# Mutating a nanobody against a Granulicella DUF1425 protein

The target is a DUF1425 domain-containing protein from Granulicella.

Target sequence: MNRMRLLAGAGVVMVLAGVSGCRSPYVQADVKNASGATVNLVEVDYPSASFGVQSLAPGAEFHYRFKILGEGETQILWTDAAEKQHTVKGPSLHEGLQGPLMVTITGATATWETQLH

Starting nanobody, numbered sequentially along the chain: EVQLVESGGGLVQAGESLRLSCAASGSISDFHHAGWYRQPPGKQREGVAAIFANGNEIYAESVKGRFAISKANAKNTVYLQMNSLRPEDTAVYYCKVRLGGVDYWGQGTQVTVSS

All structures and outcomes here are computed predictions, not experimental measurements.

## Mutant 1

Binder His32 only grazes target Ala49 and Ser50, and binder Gly100 grazes target Pro47. After changing histidine 32 to arginine and glycine 100 to tyrosine, how does binding compare with the starting design?

The mutant is predicted to bind better and becomes the current lead. Arg32 rests against target Ala49, while Tyr100 forms a backbone hydrogen bond with target Pro47 and covers Leu69 and Gly70. The ring may help by burying nonpolar surface, though neither mutation is tested alone.

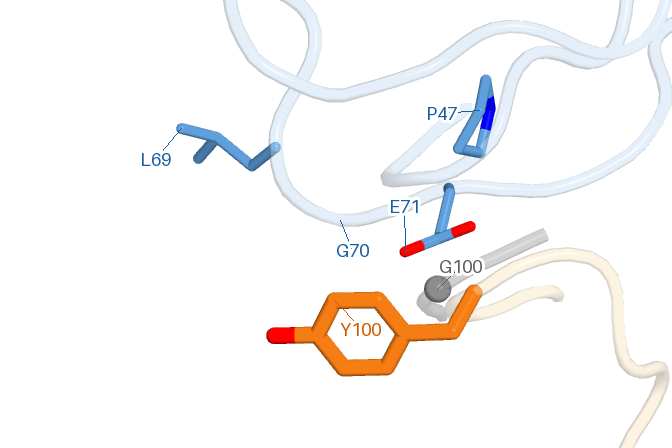
Glycine 100 to tyrosine near target Pro47, Leu69 and Gly70, with the old residue gray, the new orange and the target blue. Each close-up shows one of several predicted models, with close polar atoms joined by dashes; a bond that most other predictions lack is treated as absent in the text.

## Mutant 2

Binder Phe52 lies against target Glu43, Ser50, Phe51 and Gly52. The binder's Tyr59 backbone hydrogen-bonds to target Gln54, and its Lys96 brushes target Glu43. How does binding shift, if at all, with phenylalanine 52 to isoleucine, tyrosine 59 to asparagine and lysine 96 to proline?

Predicted binding shifts sharply downward, and the mutant cannot be placed reliably on the target. Isoleucine may cover the target strand poorly, and proline may distort the base of the binder's CDR3 loop.

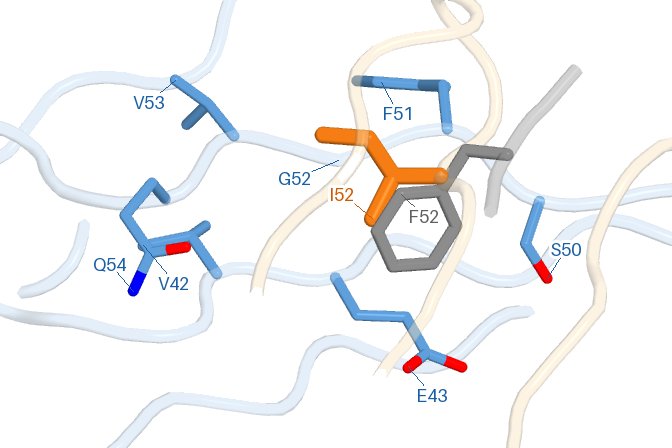
Phenylalanine 52 to isoleucine beside target Glu43 and Ser50 through Gly52.

## Mutant 3

Binder Ile58 touches target Leu41, Val53 and Gln54, and binder Arg98 meets target Asp45. Do isoleucine 58 to leucine and arginine 98 to glycine leave binding unchanged?

Yes, predicted binding is about the same, so the current lead stays. Leu58 keeps those neighbors and adds target Gly52, suggesting that a similar hydrophobic side chain fits. Gly98 makes no lasting contact. The binder shifts, bringing its Arg32 against target Ser48 but losing hydrogen bonds from its Ala53 and Asn54.

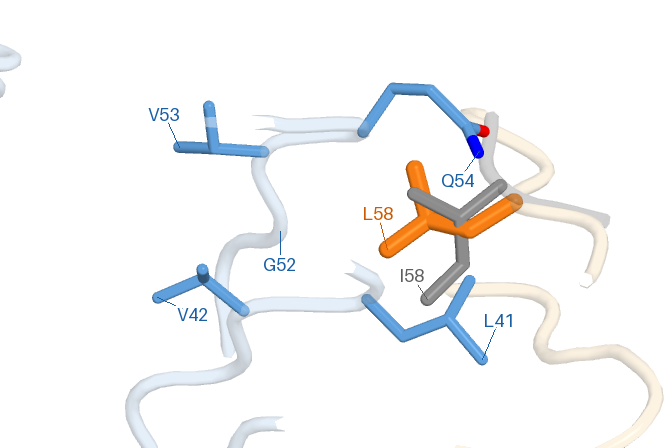
Isoleucine 58 to leucine among target Leu41, Gly52, Val53 and Gln54.

## Mutant 4

Binder Ala53 pairs backbones with target Ser50, while target Gln54 brushes binder Glu57 and bonds to binder Tyr59's backbone. Following alanine 53 to serine, glutamate 57 to tyrosine and tyrosine 59 to tryptophan, how does the mutant compare with the current lead?

It is predicted to bind worse and is dropped. No dependable complex emerges, so contacts cannot explain the loss.

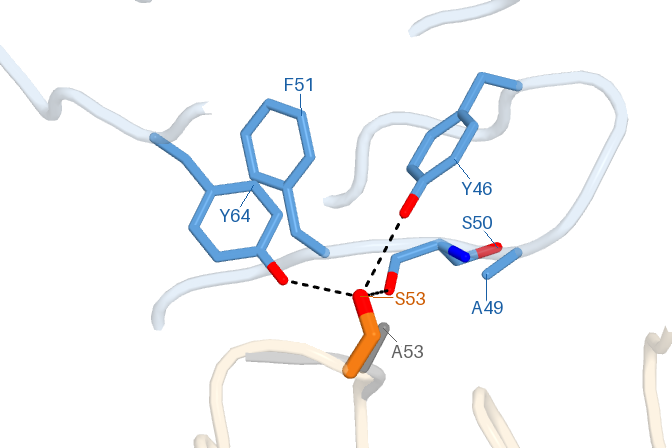
Alanine 53 to serine near target Ala49, Ser50 and Phe51.

## Mutant 5

Binder Phe52 covers the strand around target Gly52, whose backbone bonds to binder Asn56. Binder Tyr100 touches target Pro47, Leu69 and Gly70. Which way, if any, does binding move with phenylalanine 52 to serine, asparagine 56 to threonine and tyrosine 100 to isoleucine?

Computed binding moves far downward, with no clear docking position. Removing two aromatic rings probably sacrifices considerable buried surface.

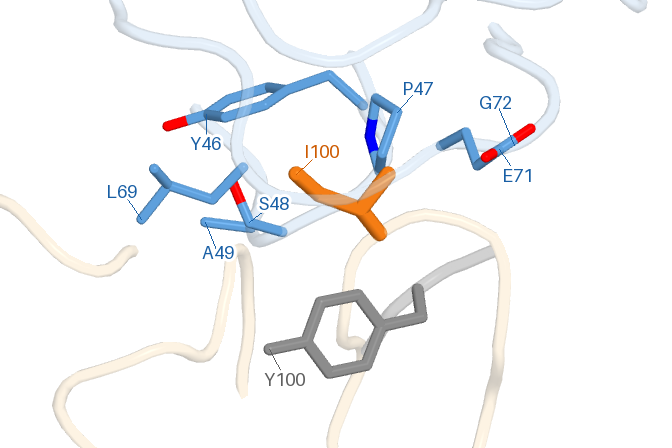
Tyrosine 100 to isoleucine near target Pro47 and Leu69.

## Mutant 6

Is binding unaffected by phenylalanine 52 to isoleucine, replacing the ring over target Ser50 through Gly52, and tyrosine 59 to alanine, where the binder's backbone bonds to target Gln54?

No, predicted binding goes down, and the binder's placement is uncertain. Alanine can still make a backbone hydrogen bond, so suspicion falls on the loss of binder Phe52, shared with mutant 2.

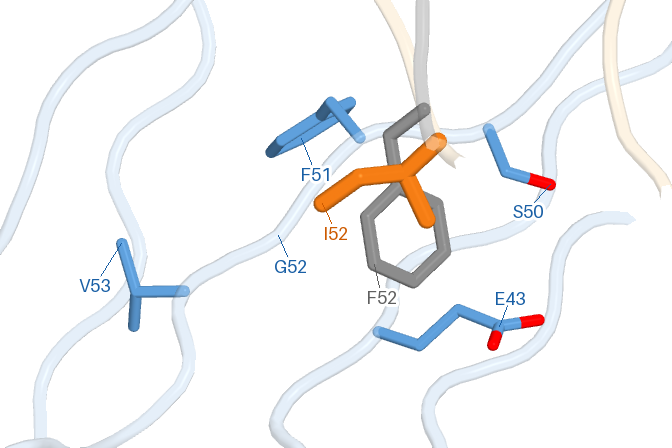
Phenylalanine 52 to isoleucine against target Glu43, Ser50 and Phe51.

## Mutant 7

Binder Tyr100 and Gly101 both hydrogen-bond to target Pro47, backbone to backbone. After tyrosine 100 to tryptophan and glycine 101 to aspartate, how does binding compare with the current lead?

It is predicted to be far worse, without a trustworthy structure of the complex. The loop may need glycine's flexibility, or may not accommodate the larger ring or added negative charge.

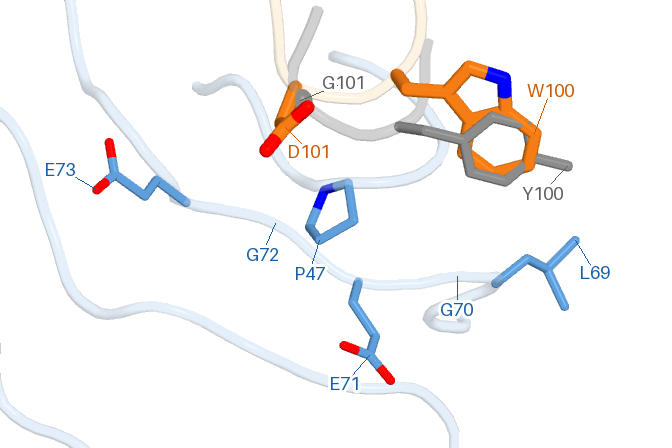
Tyrosine 100 to tryptophan and glycine 101 to aspartate near target Pro47 and Leu69 through Glu73.

## Mutant 8

Binder Phe52 sits on target Glu43 and Ser50 through Gly52, and binder Gly101 bonds to target Pro47. What shift in binding, if any, follows phenylalanine 52 to tryptophan and glycine 101 to glutamate?

Modelled binding shifts steeply downward, leaving the arrangement unresolved. Tryptophan may be too bulky, but this mutant also shares an acidic residue at 101 with mutant 7, so either mutation could be responsible.

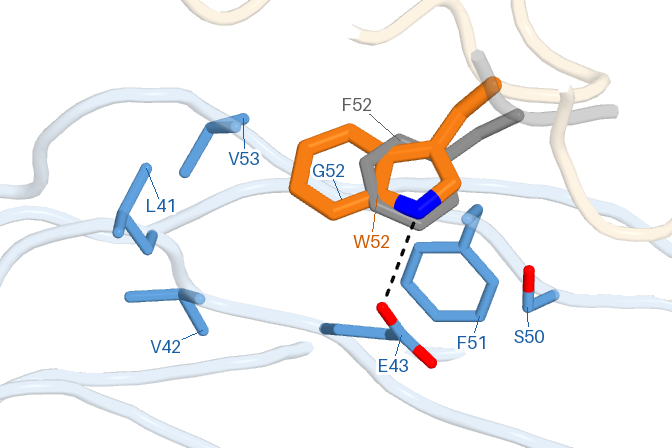
Phenylalanine 52 to tryptophan beside target Glu43, Phe51 and Gly52.

## Mutant 9

Binder Asn56 bonds to target Gly52's backbone, and binder Tyr100 to target Pro47's. Does binding stay the same with asparagine 56 to glutamine and tyrosine 100 to proline?

No, predicted binding falls a long way, and no reliable placement is found. Proline lacks the backbone hydrogen needed to donate a bond, and the longer glutamine may overshoot its partner.

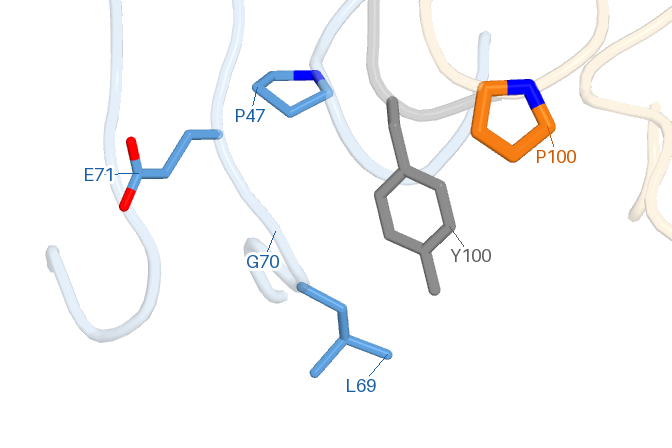
Tyrosine 100 to proline near target Pro47, Leu69 and Gly70.

## Mutant 10

Binder Phe52 covers target Ser50 through Gly52, and binder Tyr100 covers target Leu69 and Gly70. Following phenylalanine 52 to serine and tyrosine 100 to leucine, how does the mutant compare with the current lead?

It is expected to bind far worse, and its contacts are uncertain. This echoes mutant 5 with binder Asn56 intact, suggesting that replacing the two rings is damaging enough.

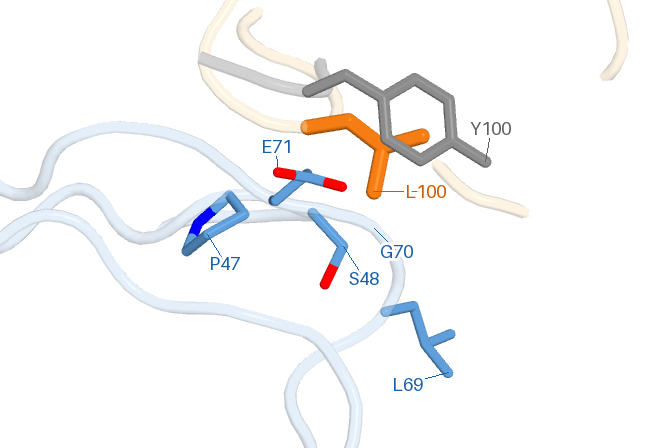
Tyrosine 100 to leucine beside target Pro47, Leu69 and Gly70.

## Mutant 11

Binder His33 rests on target Ala49 and Ser50, while binder Tyr100 engages target Pro47, Leu69 and Gly70. How does binding shift, if at all, with histidine 33 to lysine and tyrosine 100 to glycine?

It shifts downward in the prediction, so neither mutation is kept. Lys33 forms a salt bridge with target Glu43 and touches Ser50, but Gly100 only skims target Pro47 and Ser48. The new charge pair apparently cannot make up for the tyrosine's contacts, although lysine may carry its own cost.

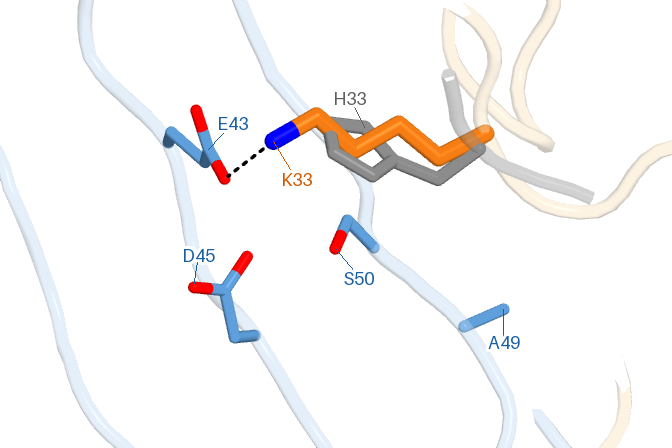
Histidine 33 to lysine near target Glu43, Ala49 and Ser50.

## Mutant 12

Binder Ala53 pairs backbones with target Ser50, and binder Asn54 touches target Phe51 and Tyr64 while bonding to Gly52. Do alanine 53 to glycine and asparagine 54 to lysine leave binding unchanged?

No, predicted binding goes up, and this becomes the current lead. Gly53 has no stable contact and Lys54 keeps only target Tyr64, but binder His33 now touches and hydrogen-bonds to target Glu43. A more flexible CDR2 loop may permit that bond, though contacts alone explain the gain poorly.

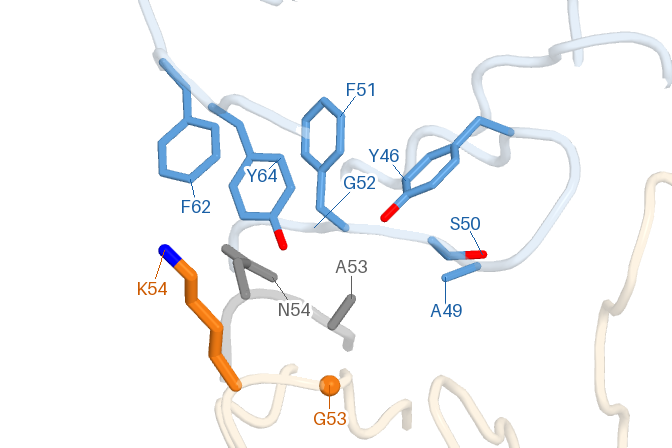
Alanine 53 to glycine and asparagine 54 to lysine near target Ser50, Phe51 and Tyr64.

## Mutant 13

Binder Arg32 leans on target Ala49, and binder Lys54 on target Tyr64. After arginine 32 to asparagine and lysine 54 to asparagine, how does binding compare with the current lead?

It is computed to be far worse, with no convincing complex. Both side chains shorten and lose positive charge, but the cause of the decline is unclear.

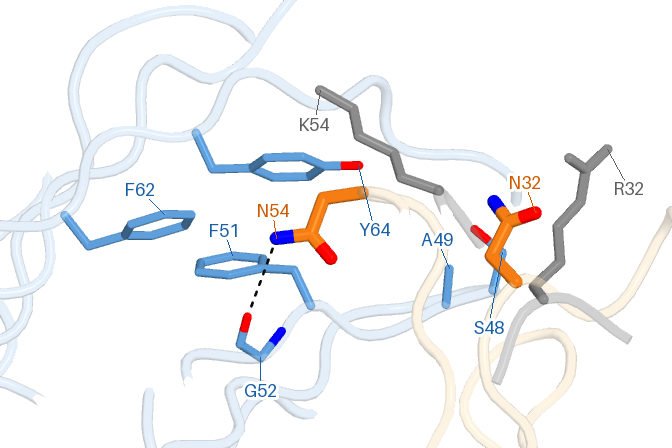
Arginine 32 to asparagine and lysine 54 to asparagine with target Ser48, Ala49 and Tyr64.

## Mutant 14

Binder Lys54 touches target Tyr64, and binder Asp103 lies near the similarly negative target Asp45. Does binding shift either way with lysine 54 to tyrosine and aspartate 103 to asparagine?

Predicted binding hardly shifts, and the current lead is retained. Tyr54 still touches target Tyr64, and Asn103 hydrogen-bonds to target Asp45. Target Glu43 gains a bond from binder Tyr37 but loses its packing against binder His33. These changes may offset one another or simply matter little.

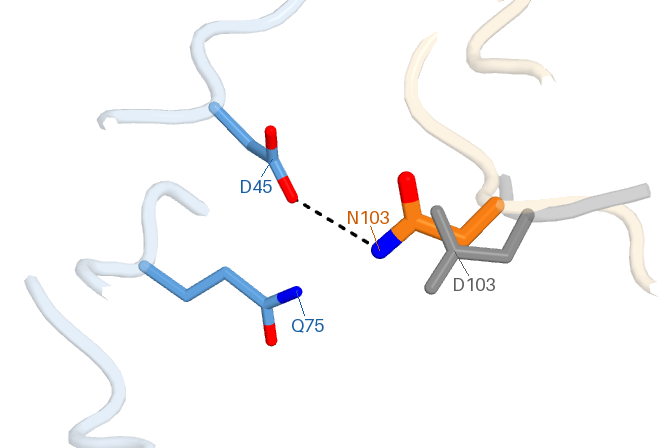
Aspartate 103 to asparagine beside target Asp45 and Gln75.

## Mutant 15

Binder Arg32 and Lys54 touch target Ala49 and Tyr64 respectively, while binder His33 bonds to target Glu43 and touches Ser50. Is binding unchanged by arginine 32 to asparagine, histidine 33 to serine and lysine 54 to asparagine?

No, predicted binding rises greatly, making this the current lead. Asn32 bonds to target Ser48's backbone and touches Ala49, Ser33 bonds to target Glu43, and binder Ile58 reaches target Gly52. The binder loses its Lys96 salt bridge to target Glu43 and its Gly101 bond to target Pro47, but its Asp103 no longer crowds target Asp45.

Only Ser33 distinguishes this from mutant 13, so serine makes the difference in this setting. Its small hydroxyl side chain probably satisfies the glutamate while letting neighboring residues settle.

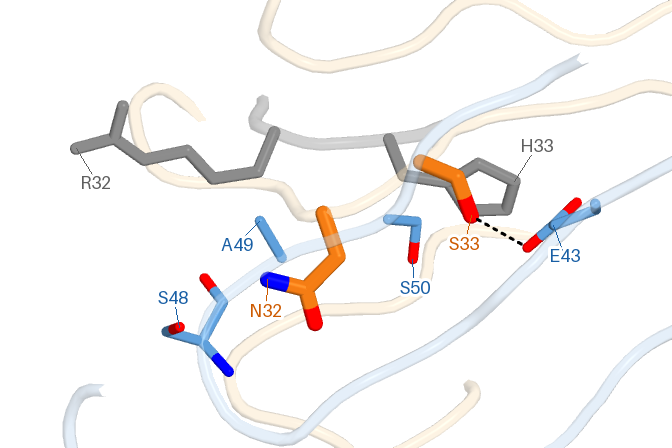
Arginine 32 to asparagine and histidine 33 to serine near target Glu43, Ser48 and Ala49.

## Mutant 16

Binder Ser33 bonds to target Glu43, and binder Gly101 now just brushes target Pro47. Following serine 33 to histidine and glycine 101 to tryptophan, how does the mutant compare with the current lead?

It is predicted to bind far worse and has no well-defined position. Restoring histidine recreates mutant 13 with an added tryptophan, so losing serine could explain the drop by itself.

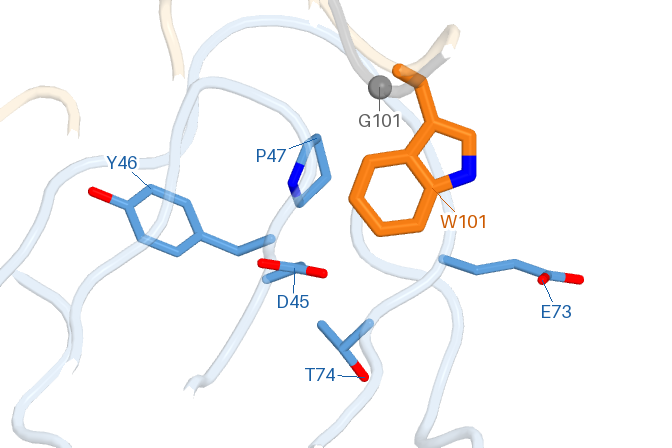
Glycine 101 to tryptophan near target Asp45, Tyr46 and Pro47.

## Mutant 17

Binder Ser33 and Phe52 both meet target Glu43, with the ring also covering target Ser50 through Gly52. How does binding move, if at all, with serine 33 to asparagine and phenylalanine 52 to aspartate?

Modelled binding moves sharply downward, and the interface is unresolved. Aspartate probably gives up the ring's packing and repels the glutamate, while asparagine may be too large for serine's place.

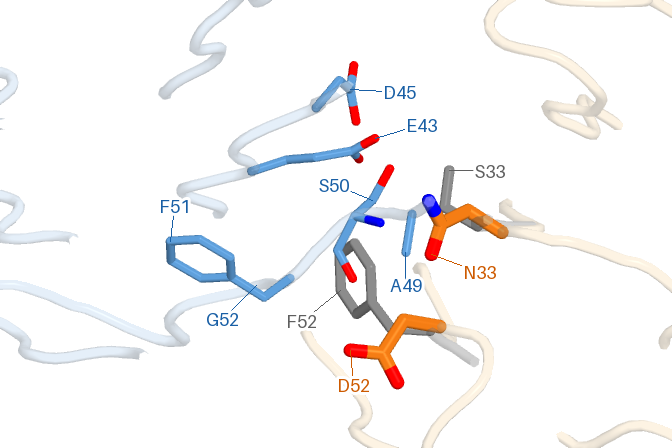
Serine 33 to asparagine and phenylalanine 52 to aspartate near target Glu43, Ser50 and Phe51.

## Mutant 18

Binder Phe52 and Ile58 flank target Gly52, with the isoleucine also touching target Leu41, Val53 and Gln54. Do phenylalanine 52 to tryptophan and isoleucine 58 to asparagine leave binding as it is?

No, predicted binding drops heavily, with no credible placement, and the current lead stands. The larger ring may crowd the strand, and polar asparagine probably suits the hydrophobic patch poorly.

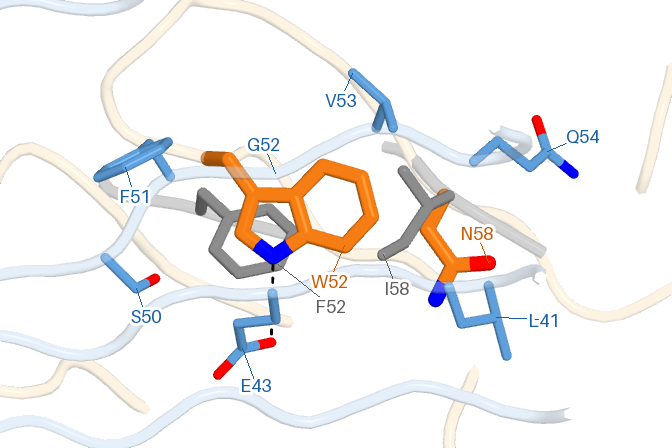
Phenylalanine 52 to tryptophan and isoleucine 58 to asparagine beside target Leu41, Gly52 and Val53.

## What does this target want from a binder?

The best design overall is mutant 15: EVQLVESGGGLVQAGESLRLSCAASGSISDFNSAGWYRQPPGKQREGVAAIFGNGNEIYAESVKGRFAISKANAKNTVYLQMNSLRPEDTAVYYCKVRLYGVDYWGQGTQVTVSS

It carries histidine 32 to asparagine, histidine 33 to serine, alanine 53 to glycine and glycine 100 to tyrosine. It is predicted to bind far better than the start, with a confidently modelled interface.

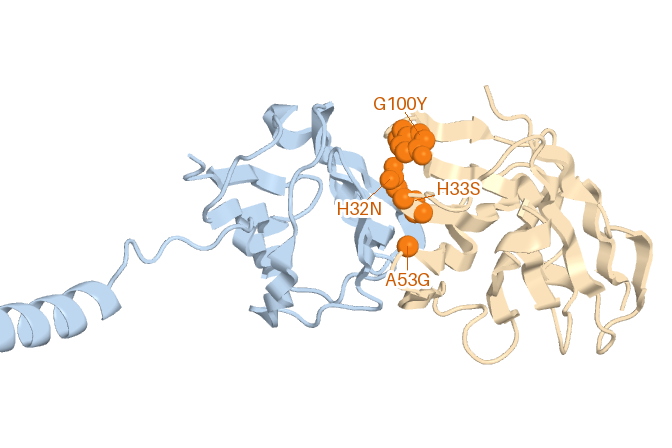
The whole final complex, with the target pale blue, the binder pale orange and side chains that differ from the start as orange spheres.

The predictions favor a small hydrogen-bonding side chain at binder position 33, facing target Glu43. Serine there is the best-supported choice, and binder Asn32, which bonds to target Ser48, fares well only alongside it.

They also favor nonpolar cover for the target strand from Ser50 to Val53: phenylalanine at binder position 52, and isoleucine or perhaps leucine at 58. Binder Asn56 and the Tyr59 backbone add hydrogen bonds to target Gly52 and Gln54. In CDR3, the favored residues are Tyr100 and Gly101. Binder Arg98 ends in a salt bridge with target Asp45, although an earlier design tolerates its loss, and position 54 accepts varied side chains.

The predictions argue against replacing binder Phe52 or Tyr100, adding bulk or negative charge at 101, or making 58 polar, though these mutations are only seen in combination. They also show that an added salt bridge guarantees nothing, and that mutations that hurt in one design can belong to a much better one once a neighbor changes.